# Antibody substitutions against Escherichia coli YhfU

The target was the uncharacterized protein YhfU from Escherichia coli O6:H1.

Target sequence: MKKIGVAGLQREQIKKTIEATAPGCFEVFIHNDMEAAMKVKSGQLDYYIGACNTGAGAALSIAIAVIGYNKSCTIAKPGIKAKDEHIAKMIAEGKVAFGLSVEHVEHAIPMLINHLK

Starting antibody Fv, numbered sequentially along each chain: VH: EVQLVQSGAEVKKPGASVKVSCKASGYTNIYDSSHWVRQAPGQGLEWIGGIIPLAGKAFYRRKFQGRVTMTADTSTSTVYMELSSLRSEDTAVYYCARTNVRLSNAFLYWGQGTLVTVSS VL: DVQVTQSPSSLSASVGDRVTITCRSSQSLLSRMRHNYLSWYLHKPGKAPQLLIYEATNRLSGVPDRFSGSGSGTDFTLTISSLQPEDFATYYCQQKEGIRRTFGQGTKVEIK

Predicted starting complex, target first:
């Protein structure tokens, strides 16, 4: 069972959305951004999901600093919804840290989780 | 090309504080972090701490916790390190360094160094 | 804190010599994503440090190919295959643990 760290804004809503989208598929942990990122780096978590107002701000900057630029991406920005083919490409490239704008949590998280399961 | 230019040398008495600036010019990545490293006479390089400007978060080596503060002014591309309660062993050259995210956050860019002398 | 220890602390060498410097970490620097979080720097008096090697083995663009990095996990080596006059300096390994960094104590390479 893969393990997801959720940091940043709306962490509880993101956790609920993951559990509703893919019941029994993931263990979901709410952490602060540094803790979640360090656990992904060490292998204690498989994925990092961080929401903030811009999808490219504070939460993703911590993931980039700890996990790496080439392992991190933004899946949804203010006014720009996640695209299924973009998420598929990012996962194929080995991305493990995903940033998004909080306005897209209800749309983007199910899309991401369906690709990760 | 990125250049980091630090503020000039400082002479301080024990118990005072010092604030060193580091201004970046040229192309920079918004995800780069900035770090401070010092070298006391006859000693090796010592990491003091770093700041992630987009997160507004700074992280310090434990021995400096409580007497160092790092801040960033993104509008001027300048980072600052303030060290308080100075002691003679704080006499050192202080370097700012900036990571490059594409080089696994290695310290690619370095300032010229700022000599801080603490003497009575 | 992760500690890194360099060996030797100093050495004397002549131009053309092969120089080997080791760095040992108190815990593995190899991530589950198979990245070794170790870099090598060169430092000369009166100048800023310079990056040579990142992720243990990757030579920075513009660094001469006589410099090479090797090792994984806890044991790492910097090799200078044929020492040049500009290579007399102090060399530091540096580990990365998230944002936190630790430098080795340095290896001074002096002219014989």
């Amino acid at each position: 069972m893969k393990k997801i760290g959720v940091a940043g804004l709306q962490r509880e809503q993101i956790k609920k959305t993951i559990e509703a989208t893919a019941p029994g598929c993931f263990e979901v942990f709410i952490h602060n951004d540094m803790e979640a990122a360090m656990k992904v780096k060490s292998g204690q978590l498989d994925y990092y999901i961080g929401a903030c107002n811009t999808g490219a701000g504070a939460a993703l900057s911590i993931a980039i600093a700890v996990i790496g630029y080439n392992k991190s991406c933004t899946i949804a920005k203010p006014g720009i919804k996640a695209k299924d083919e973009h998420i598929a490409k990012m996962i194929a490239e080995g991305k493990v840290a995903f940033g998004l704008s909080v306005e897209h949590v209800e749309h983007a998280i199910p899309m991401l989780i369906n690709h990760l399961k | 090309e990125v250049q980091l230019v630090q503020s000039g040398a400082e002479v301080k008495k024990p118990g005072a504080s010092v604030k060193v600036s580091c201004k970046a010019s040229g192309y920079t990545n918004i995800y780069d972090s900035s770090h401070w490293v010092r070298q006391a006479p006859g000693q090796g390089l010592e990491w003091i701490g770093g700041i992630i400007p987009l997160a507004g978060k700074a992280f310090y080596r434990r021995k400096f916790q409580g007497r160092v503060t790092m801040t960033a002014d993104t509008s001027t591309s300048t980072v600052y390190m303030e060290l308080s309660s100075l002691r003679s062993e704080d006499t050192a050259v202080y370097y700012c360094a900036r990571t490059n995210v594409r080089l696994s956050n290695a310290f690619l860019y370095w300032g010229q160094g700022t000599l801080v002398t603490v003497s009575s | 804190d992760v500690q890194v220890t360099q060996s030797p602390s100093s050495l004397s060498a002549s131009v053309g010599d092969r120089v080997t410097i080791t760095c040992r970490s108190s815990q593995s620097l190899l991530s589950r994503m198979r990245h070794n979080y170790l870099s090598w720097y060169l430092h000369k008096p009166g100048k800023a440090p310079q990056l040579l090697i990142y992720e243990a083995t990757n030579r920075l663009s513009g660094v001469p190919d006589r410099f090479s990095g090797s090792g994984s996990g806890t044991d790492f080596t910097l090799t200078i295959s044929s020492l040049q006059p500009e290579d007399f300096a102090t060399y530091y390994c540096q580990q990365k643990e998230g944002i936190r960094r630790t430098f080795g104590q340095g290896t001074k390479v002096e002219i014989k």

All structures and effects on binding below are a prediction model's presumably reasonable guesses, and none was measured.

## Heavy-chain Leu54→Ala

Heavy-chain Leu54→Ala was predicted to weaken binding relative to the start, which remained the running best. Leucine, in CDR-H2, had rested against target Ser61, whereas alanine only grazed target Ala56, Ala58 and Ser61. Heavy-chain Tyr31 also lost its hydrogen bond to the target backbone. Nearby residues gained some packing, apparently too little to compensate.

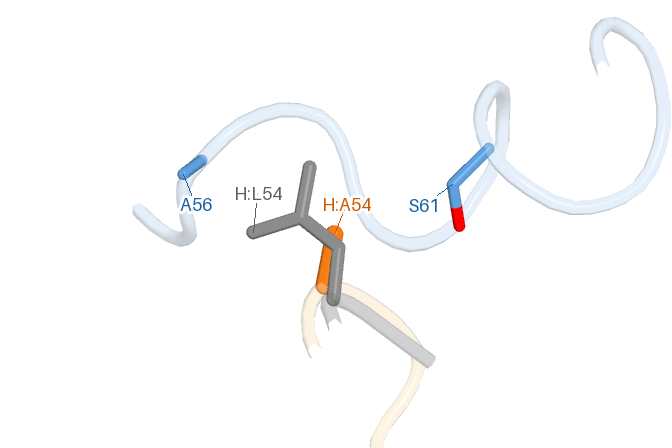
Heavy-chain Leu54→Ala, with the old side chain gray, the new one orange, and target Ala56 and Ser61 blue. Here and below, any dashes link polar atoms that lie close in one sampled model; the text follows the consensus of the predictions, so the two can differ.

## Heavy-chain Tyr31→Trp

With heavy-chain Tyr31→Trp, the modelled interaction probably got weaker, and the mutant was set aside. This CDR-H1 tyrosine had hydrogen-bonded to the backbone of target Ala56 while lying against target Ser61, Ile64 and Tyr69. Tryptophan kept much of that packing but lost the bond, and heavy-chain Val101 lost contact with target Ile64. A larger ring may have been a poor trade for tyrosine's hydroxyl.

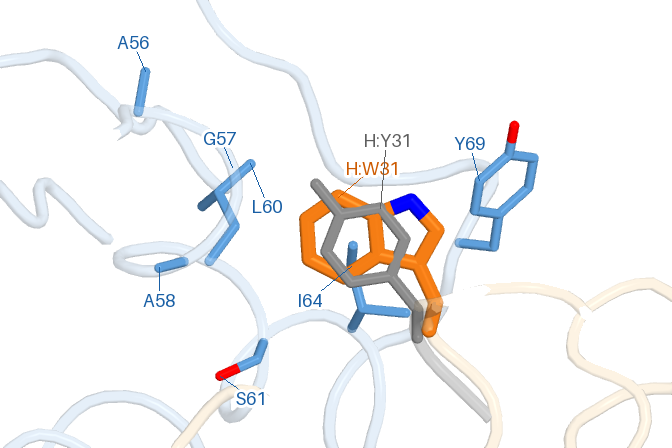
Heavy-chain Tyr31→Trp among target residues including Ala56, Ser61, Ile64 and Tyr69.

## Light-chain Ser31→Asp

Light-chain Ser31→Asp was predicted to strengthen binding, and this mutant became the running best. Both old and new CDR-L1 side chains only brushed target Lys41, so direct contacts did not explain the gain. Longer-range attraction between the new negative charge and the lysine is a plausible reason.

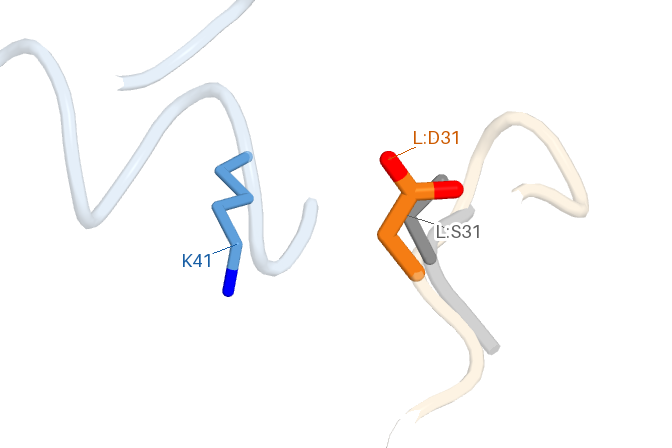
Light-chain Ser31→Asp beside target Lys41.

## Heavy-chain Lys57→Leu + Asn105→Gln

The heavy-chain Lys57→Leu + Asn105→Gln mutant was far less likely to bind, by the model, and was dropped. In CDR-H2, leucine gave up a salt bridge to target Asp33 and lay against target Ile62. In CDR-H3, asparagine had hydrogen-bonded to the backbone of target Ile64 and Ala65; the longer glutamine kept the bond to Ile64 but merely touched Ala65. Light-chain Arg32 also lost its salt bridge to target Asp46. Either substitution, or both, could have been responsible.

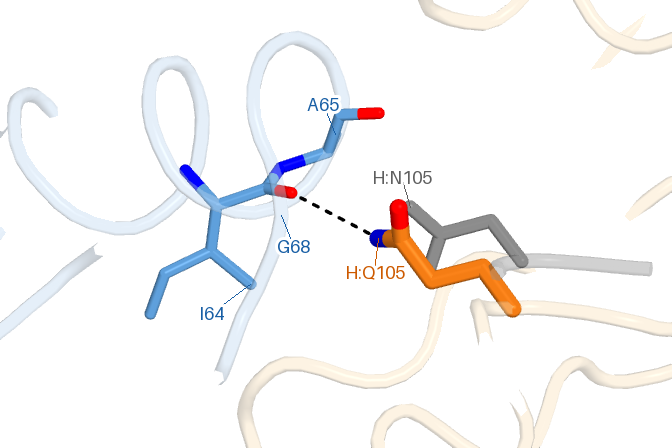
Heavy-chain Asn105→Gln with target Ile64, Ala65 and Gly68.

## Light-chain Glu97→Arg

Light-chain Glu97→Arg left predicted binding about the same and was not kept. The CDR-L3 glutamate had scarcely reached target Met38, while arginine hydrogen-bonded through its own backbone to target Lys41. Elsewhere, heavy-chain Ile52 gained packing and heavy-chain Phe59 lost contact with target Met34. Such gains and losses may have cancelled out.

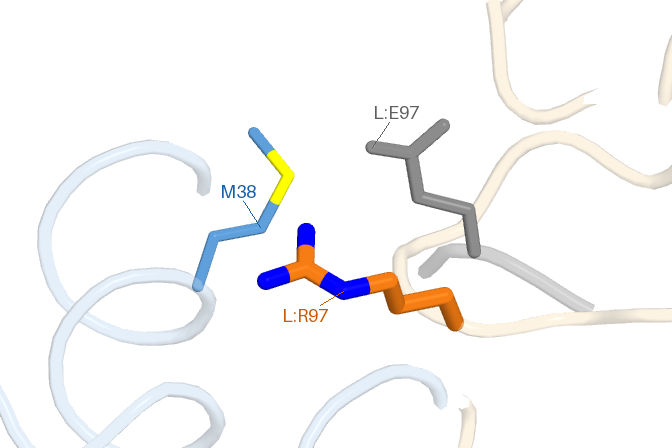
Light-chain Glu97→Arg near target Met38.

## Heavy-chain Tyr31→Val + light-chain Gly98→Ala

Together, heavy-chain Tyr31→Val + light-chain Gly98→Ala made the modelled interaction much weaker, so the running best stood. Valine still met target Ser61 and Ile64 but no longer reached Tyr69 or bonded to Ala56. The new CDR-L3 alanine pressed against target Met38, Lys41 and Val66, which glycine had only skimmed. Losing tyrosine's reach is a likely cause, though crowding by the added methyl group could have contributed.

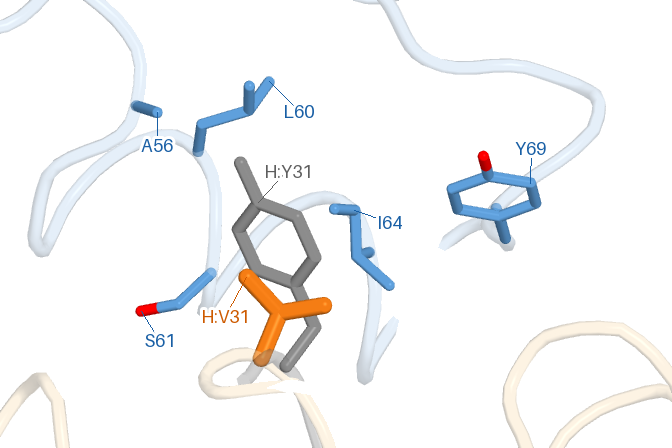
Heavy-chain Tyr31→Val with target Ala56, Leu60, Ser61, Ile64 and Tyr69.

## Light-chain His35→Lys

Light-chain His35→Lys was predicted to be harmless but no help, and was not carried forward. The CDR-L1 histidine had made no lasting contact, and lysine just reached target Asn70 and Lys71. The position seemed too peripheral for this swap to matter.

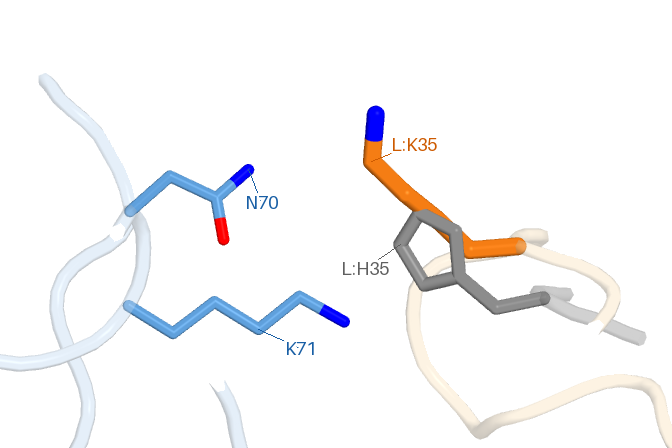
Light-chain His35→Lys near target Asn70 and Lys71.

## Heavy-chain Leu54→Asp + Arg102→Ser

By the model, heavy-chain Leu54→Asp + Arg102→Ser made the antibody far less likely to bind, and both substitutions were discarded. Leucine had covered target Gly57 and Ser61, and the CDR-H3 arginine had lain against target Tyr69. The mutant could not be placed reliably on the target, so its contacts were unknown. Putting a charge at a packing site while removing a long side chain from an aromatic partner could plausibly be costly.

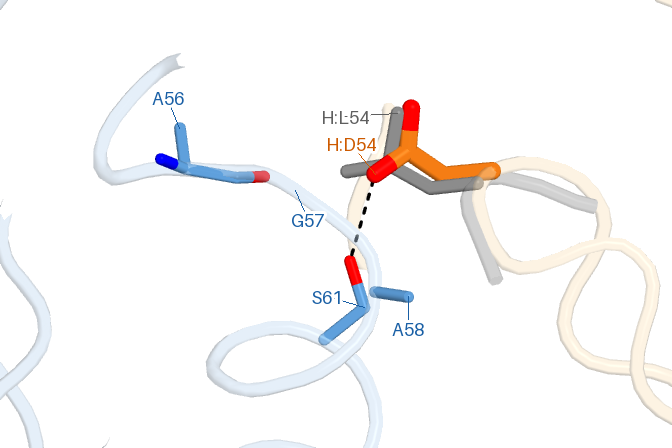
Heavy-chain Leu54→Asp with target Ala56, Gly57, Ala58 and Ser61.

## Light-chain Tyr37→Asp + Ile99→Leu

The light-chain Tyr37→Asp + Ile99→Leu mutant was predicted to bind more tightly and became the running best. Where the CDR-L1 tyrosine had simply leaned on target Lys41, aspartate formed a salt bridge, and light-chain Asp31 now paired with that lysine too. In CDR-L3, leucine settled against target Met34, Ala65 and Val66, a nonpolar patch that isoleucine had hardly reached. Leucine branches farther from the backbone, which may have suited this surface. Charge pairing and shape could both have helped, but their shares were not separated.

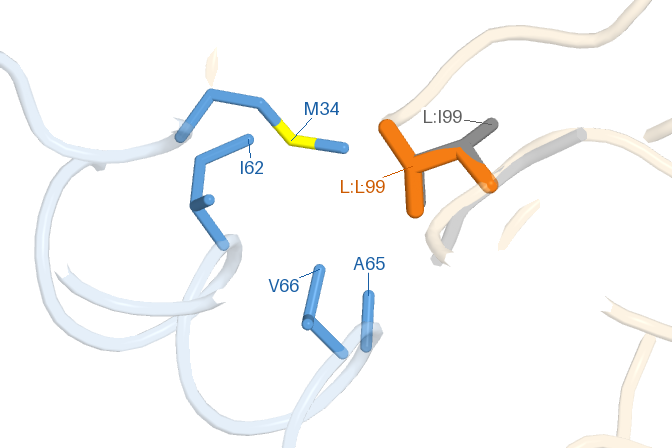
Light-chain Ile99→Leu with target Met34, Ile62, Ala65 and Val66.

## Heavy-chain Asn105→Ile + light-chain Met33→Asp

After heavy-chain Asn105→Ile + light-chain Met33→Asp, the modelled interaction was about as strong as before, and neither was kept. Isoleucine's nonpolar side chain could not reproduce asparagine's hydrogen bonds to the target backbone. In CDR-L1, aspartate exchanged methionine's packing against target Ile67 and Lys71 for a salt bridge to that lysine. An unchanged result from a pair can mean that neither mattered or that a gain masked a loss.

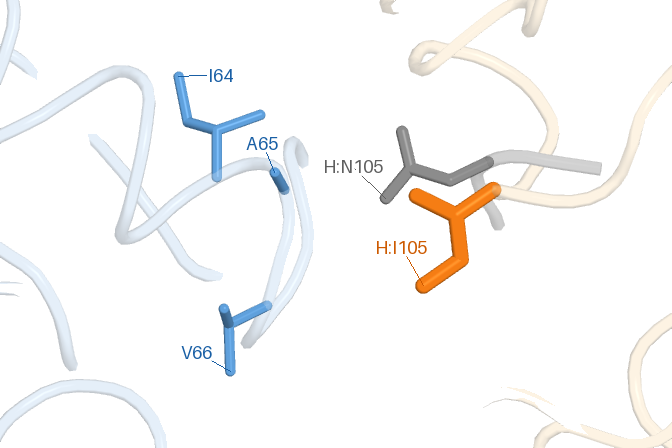
Heavy-chain Asn105→Ile beside target Ile64, Ala65 and Val66.

## Heavy-chain Ala55→Ile + light-chain Met33→Ile

Heavy-chain Ala55→Ile + light-chain Met33→Ile was predicted to be roughly neutral, leaving the running best in place. The CDR-H2 isoleucine added target Ser61 to alanine's contacts with Ala58 and Ile62, while the light-chain isoleucine met target Ile67 and Lys71 as methionine had. Heavy-chain Tyr31 shifted its hydrogen bond from target Ala56 to Gly57. The interface seemed to rearrange without benefit.

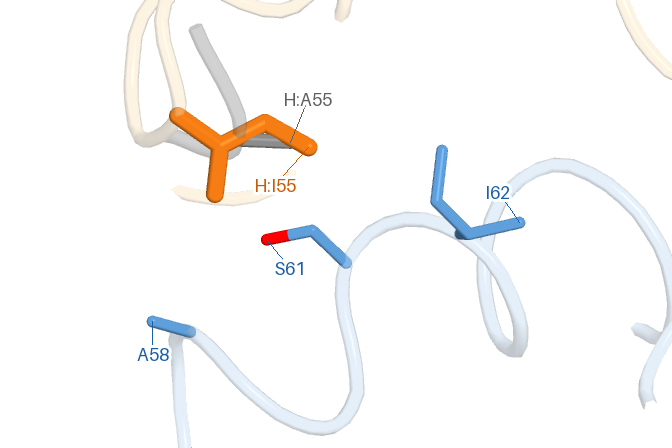
Heavy-chain Ala55→Ile with target Ala58, Ser61 and Ile62.

## Heavy-chain Lys57→Leu + light-chain Met33→Phe

With heavy-chain Lys57→Leu + light-chain Met33→Phe, the modelled interaction got stronger, and both entered the running best. Leucine stayed against target Ile62 but gave up the salt bridge to target Asp33. Phenylalanine retained contact with target Ile67 and Lys71 and extended to Val96, while neighbouring light-chain Arg32 gained packing against target Val40 and Lys41. The broad ring may have filled this site better, although neither substitution was tested alone. Since leucine was tolerated here, suspicion for the earlier Lys57→Leu + Asn105→Gln result shifted toward the glutamine.

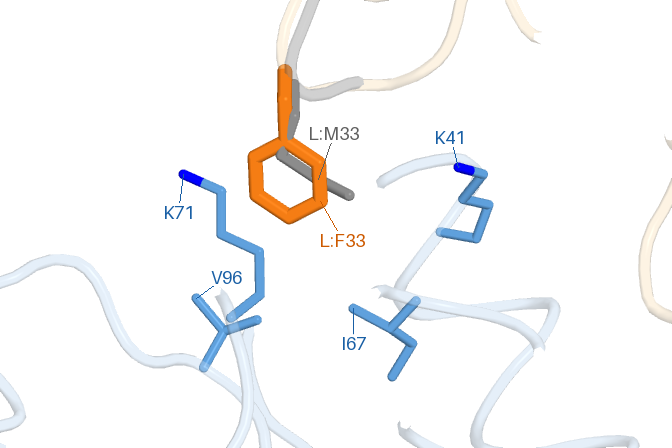
Light-chain Met33→Phe with target Lys41, Ile67, Lys71 and Val96.

## Heavy-chain Val101→Tyr + Asn105→Gly

Heavy-chain Val101→Tyr + Asn105→Gly was predicted to be probably harmful and was not adopted. The CDR-H3 valine had touched target Ile64 and Tyr69, but tyrosine met only the latter. Glycine lost asparagine's hydrogen bonds and made no stable contact, and light-chain Phe33 parted from target Val96. Poorer fit, lost bonds or a more flexible loop could each have contributed.

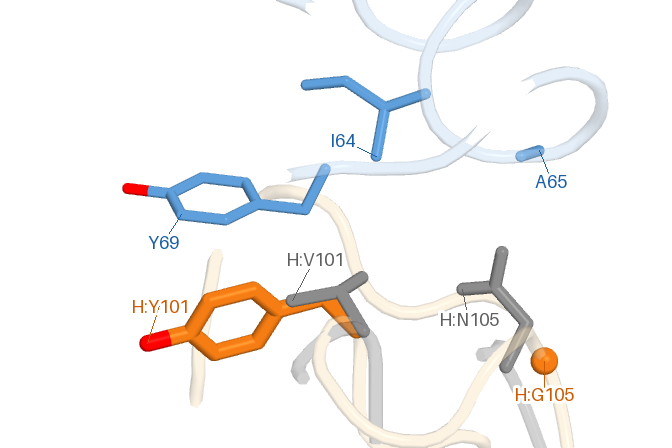
Heavy-chain Val101→Tyr + Asn105→Gly with target Ile64, Ala65 and Tyr69.

## Heavy-chain Tyr31→Ser + light-chain Asp31→Gln

The heavy-chain Tyr31→Ser + light-chain Asp31→Gln mutant was predicted to bind more weakly and was set aside. Serine kept only a glancing contact with target Ile64; its hydroxyl presumably sat too close to its own backbone to stand in for tyrosine's. Glutamine still lay against target Lys41 but, being neutral, could not form the salt bridge. Either loss might explain the decline.

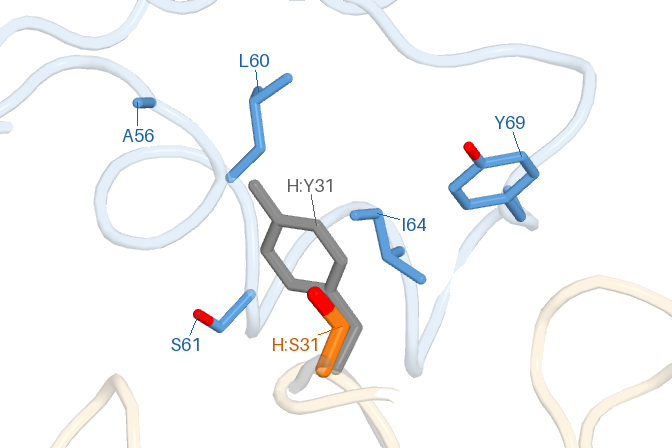
Heavy-chain Tyr31→Ser with target Ala56, Leu60, Ser61, Ile64 and Tyr69.

## Heavy-chain Asn100→His

Heavy-chain Asn100→His made no appreciable difference to predicted binding and was not kept. Neither side chain held a consistent contact with the target. Even within CDR-H3, a residue need not be part of the interface.

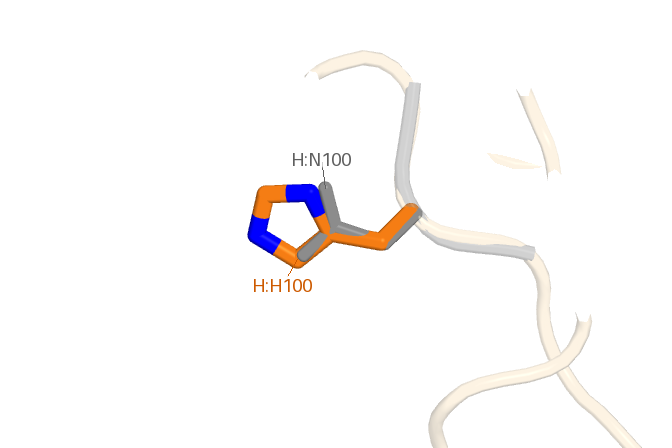
Heavy-chain Asn100→His, with no target residue close enough to be drawn.

## Light-chain Asp31→Tyr + Phe33→Ala

Light-chain Asp31→Tyr + Phe33→Ala was predicted to weaken binding greatly, so the running best stayed. Tyrosine touched target Lys41 without pairing with its charge. Alanine lost target Ile67 and Val96 and hardly reached Lys71. Between them, light-chain Arg32 lost hydrogen bonds to target Val40 and Lys41, though it gained polar contacts with Gly43 and Asp46. Removing both charge and packing from one loop probably explains the size of the effect.

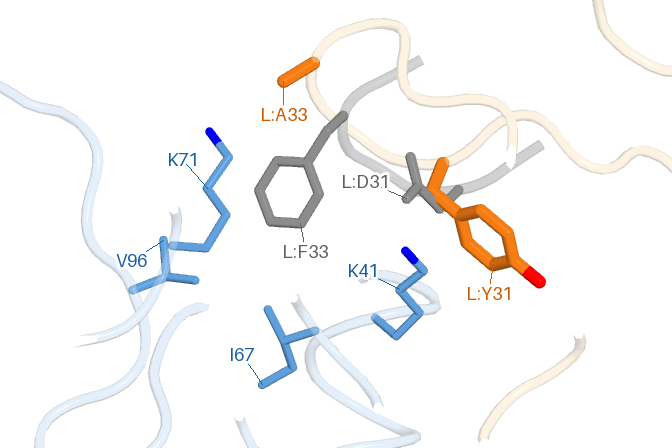
Light-chain Asp31→Tyr + Phe33→Ala with target Lys41, Ile67, Lys71 and Val96.

## The overall best design

The best design in the series carried heavy-chain Lys57→Leu and light-chain Ser31→Asp + Met33→Phe + Tyr37→Asp + Ile99→Leu. By the model, it was far more likely to bind than the start, and its interface was predicted with confidence.

Final sequence: VH: EVQLVQSGAEVKKPGASVKVSCKASGYTNIYDSSHWVRQAPGQGLEWIGGIIPLAGLAFYRRKFQGRVTMTADTSTSTVYMELSSLRSEDTAVYYCARTNVRLSNAFLYWGQGTLVTVSS VL: DVQVTQSPSSLSASVGDRVTITCRSSQSLLDRFRHNDLSWYLHKPGKAPQLLIYEATNRLSGVPDRFSGSGSGTDFTLTISSLQPEDFATYYCQQKEGLRRTFGQGTKVEIK

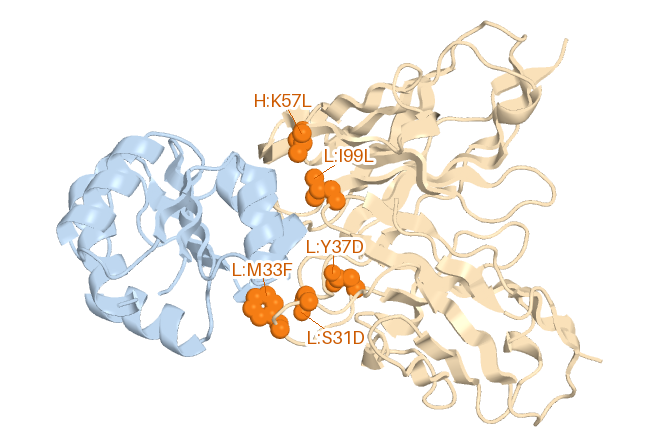
The whole final complex, with the target pale blue, the binder pale orange, and side chains that differ from the start as orange spheres.

## What this target wants from a binder

On the light chain, the predictions favored negative charge around target Lys41, supplied by aspartates at positions 31 and 37. They also favored well-fitted hydrophobic side chains: light-chain Phe33 against target Ile67, Lys71 and Val96, and light-chain Leu99 against target Met34, Ala65 and Val66. Of these, only Asp31 showed its benefit in isolation. Light-chain Arg32, never varied, added hydrogen bonds to the target backbone.

On the heavy chain, the predictions favored keeping Tyr31, whose ring lay along the target's helical surface while its hydroxyl could reach the Ala56 backbone. Heavy-chain Leu54 covered target Ser61, and heavy-chain Val101 and Arg102 met target Tyr69. Leucine was acceptable at heavy-chain position 57 despite the lost salt bridge. Asparagine looked the safest choice at heavy-chain position 105, though isoleucine was tolerated in one pair.

The predictions argued against shrinking heavy-chain Leu54 or replacing heavy-chain Tyr31. With the caution due to paired substitutions, they also disfavored an acid at heavy-chain position 54, a short side chain at heavy-chain position 102 or light-chain position 33, and removing negative charge beside target Lys41.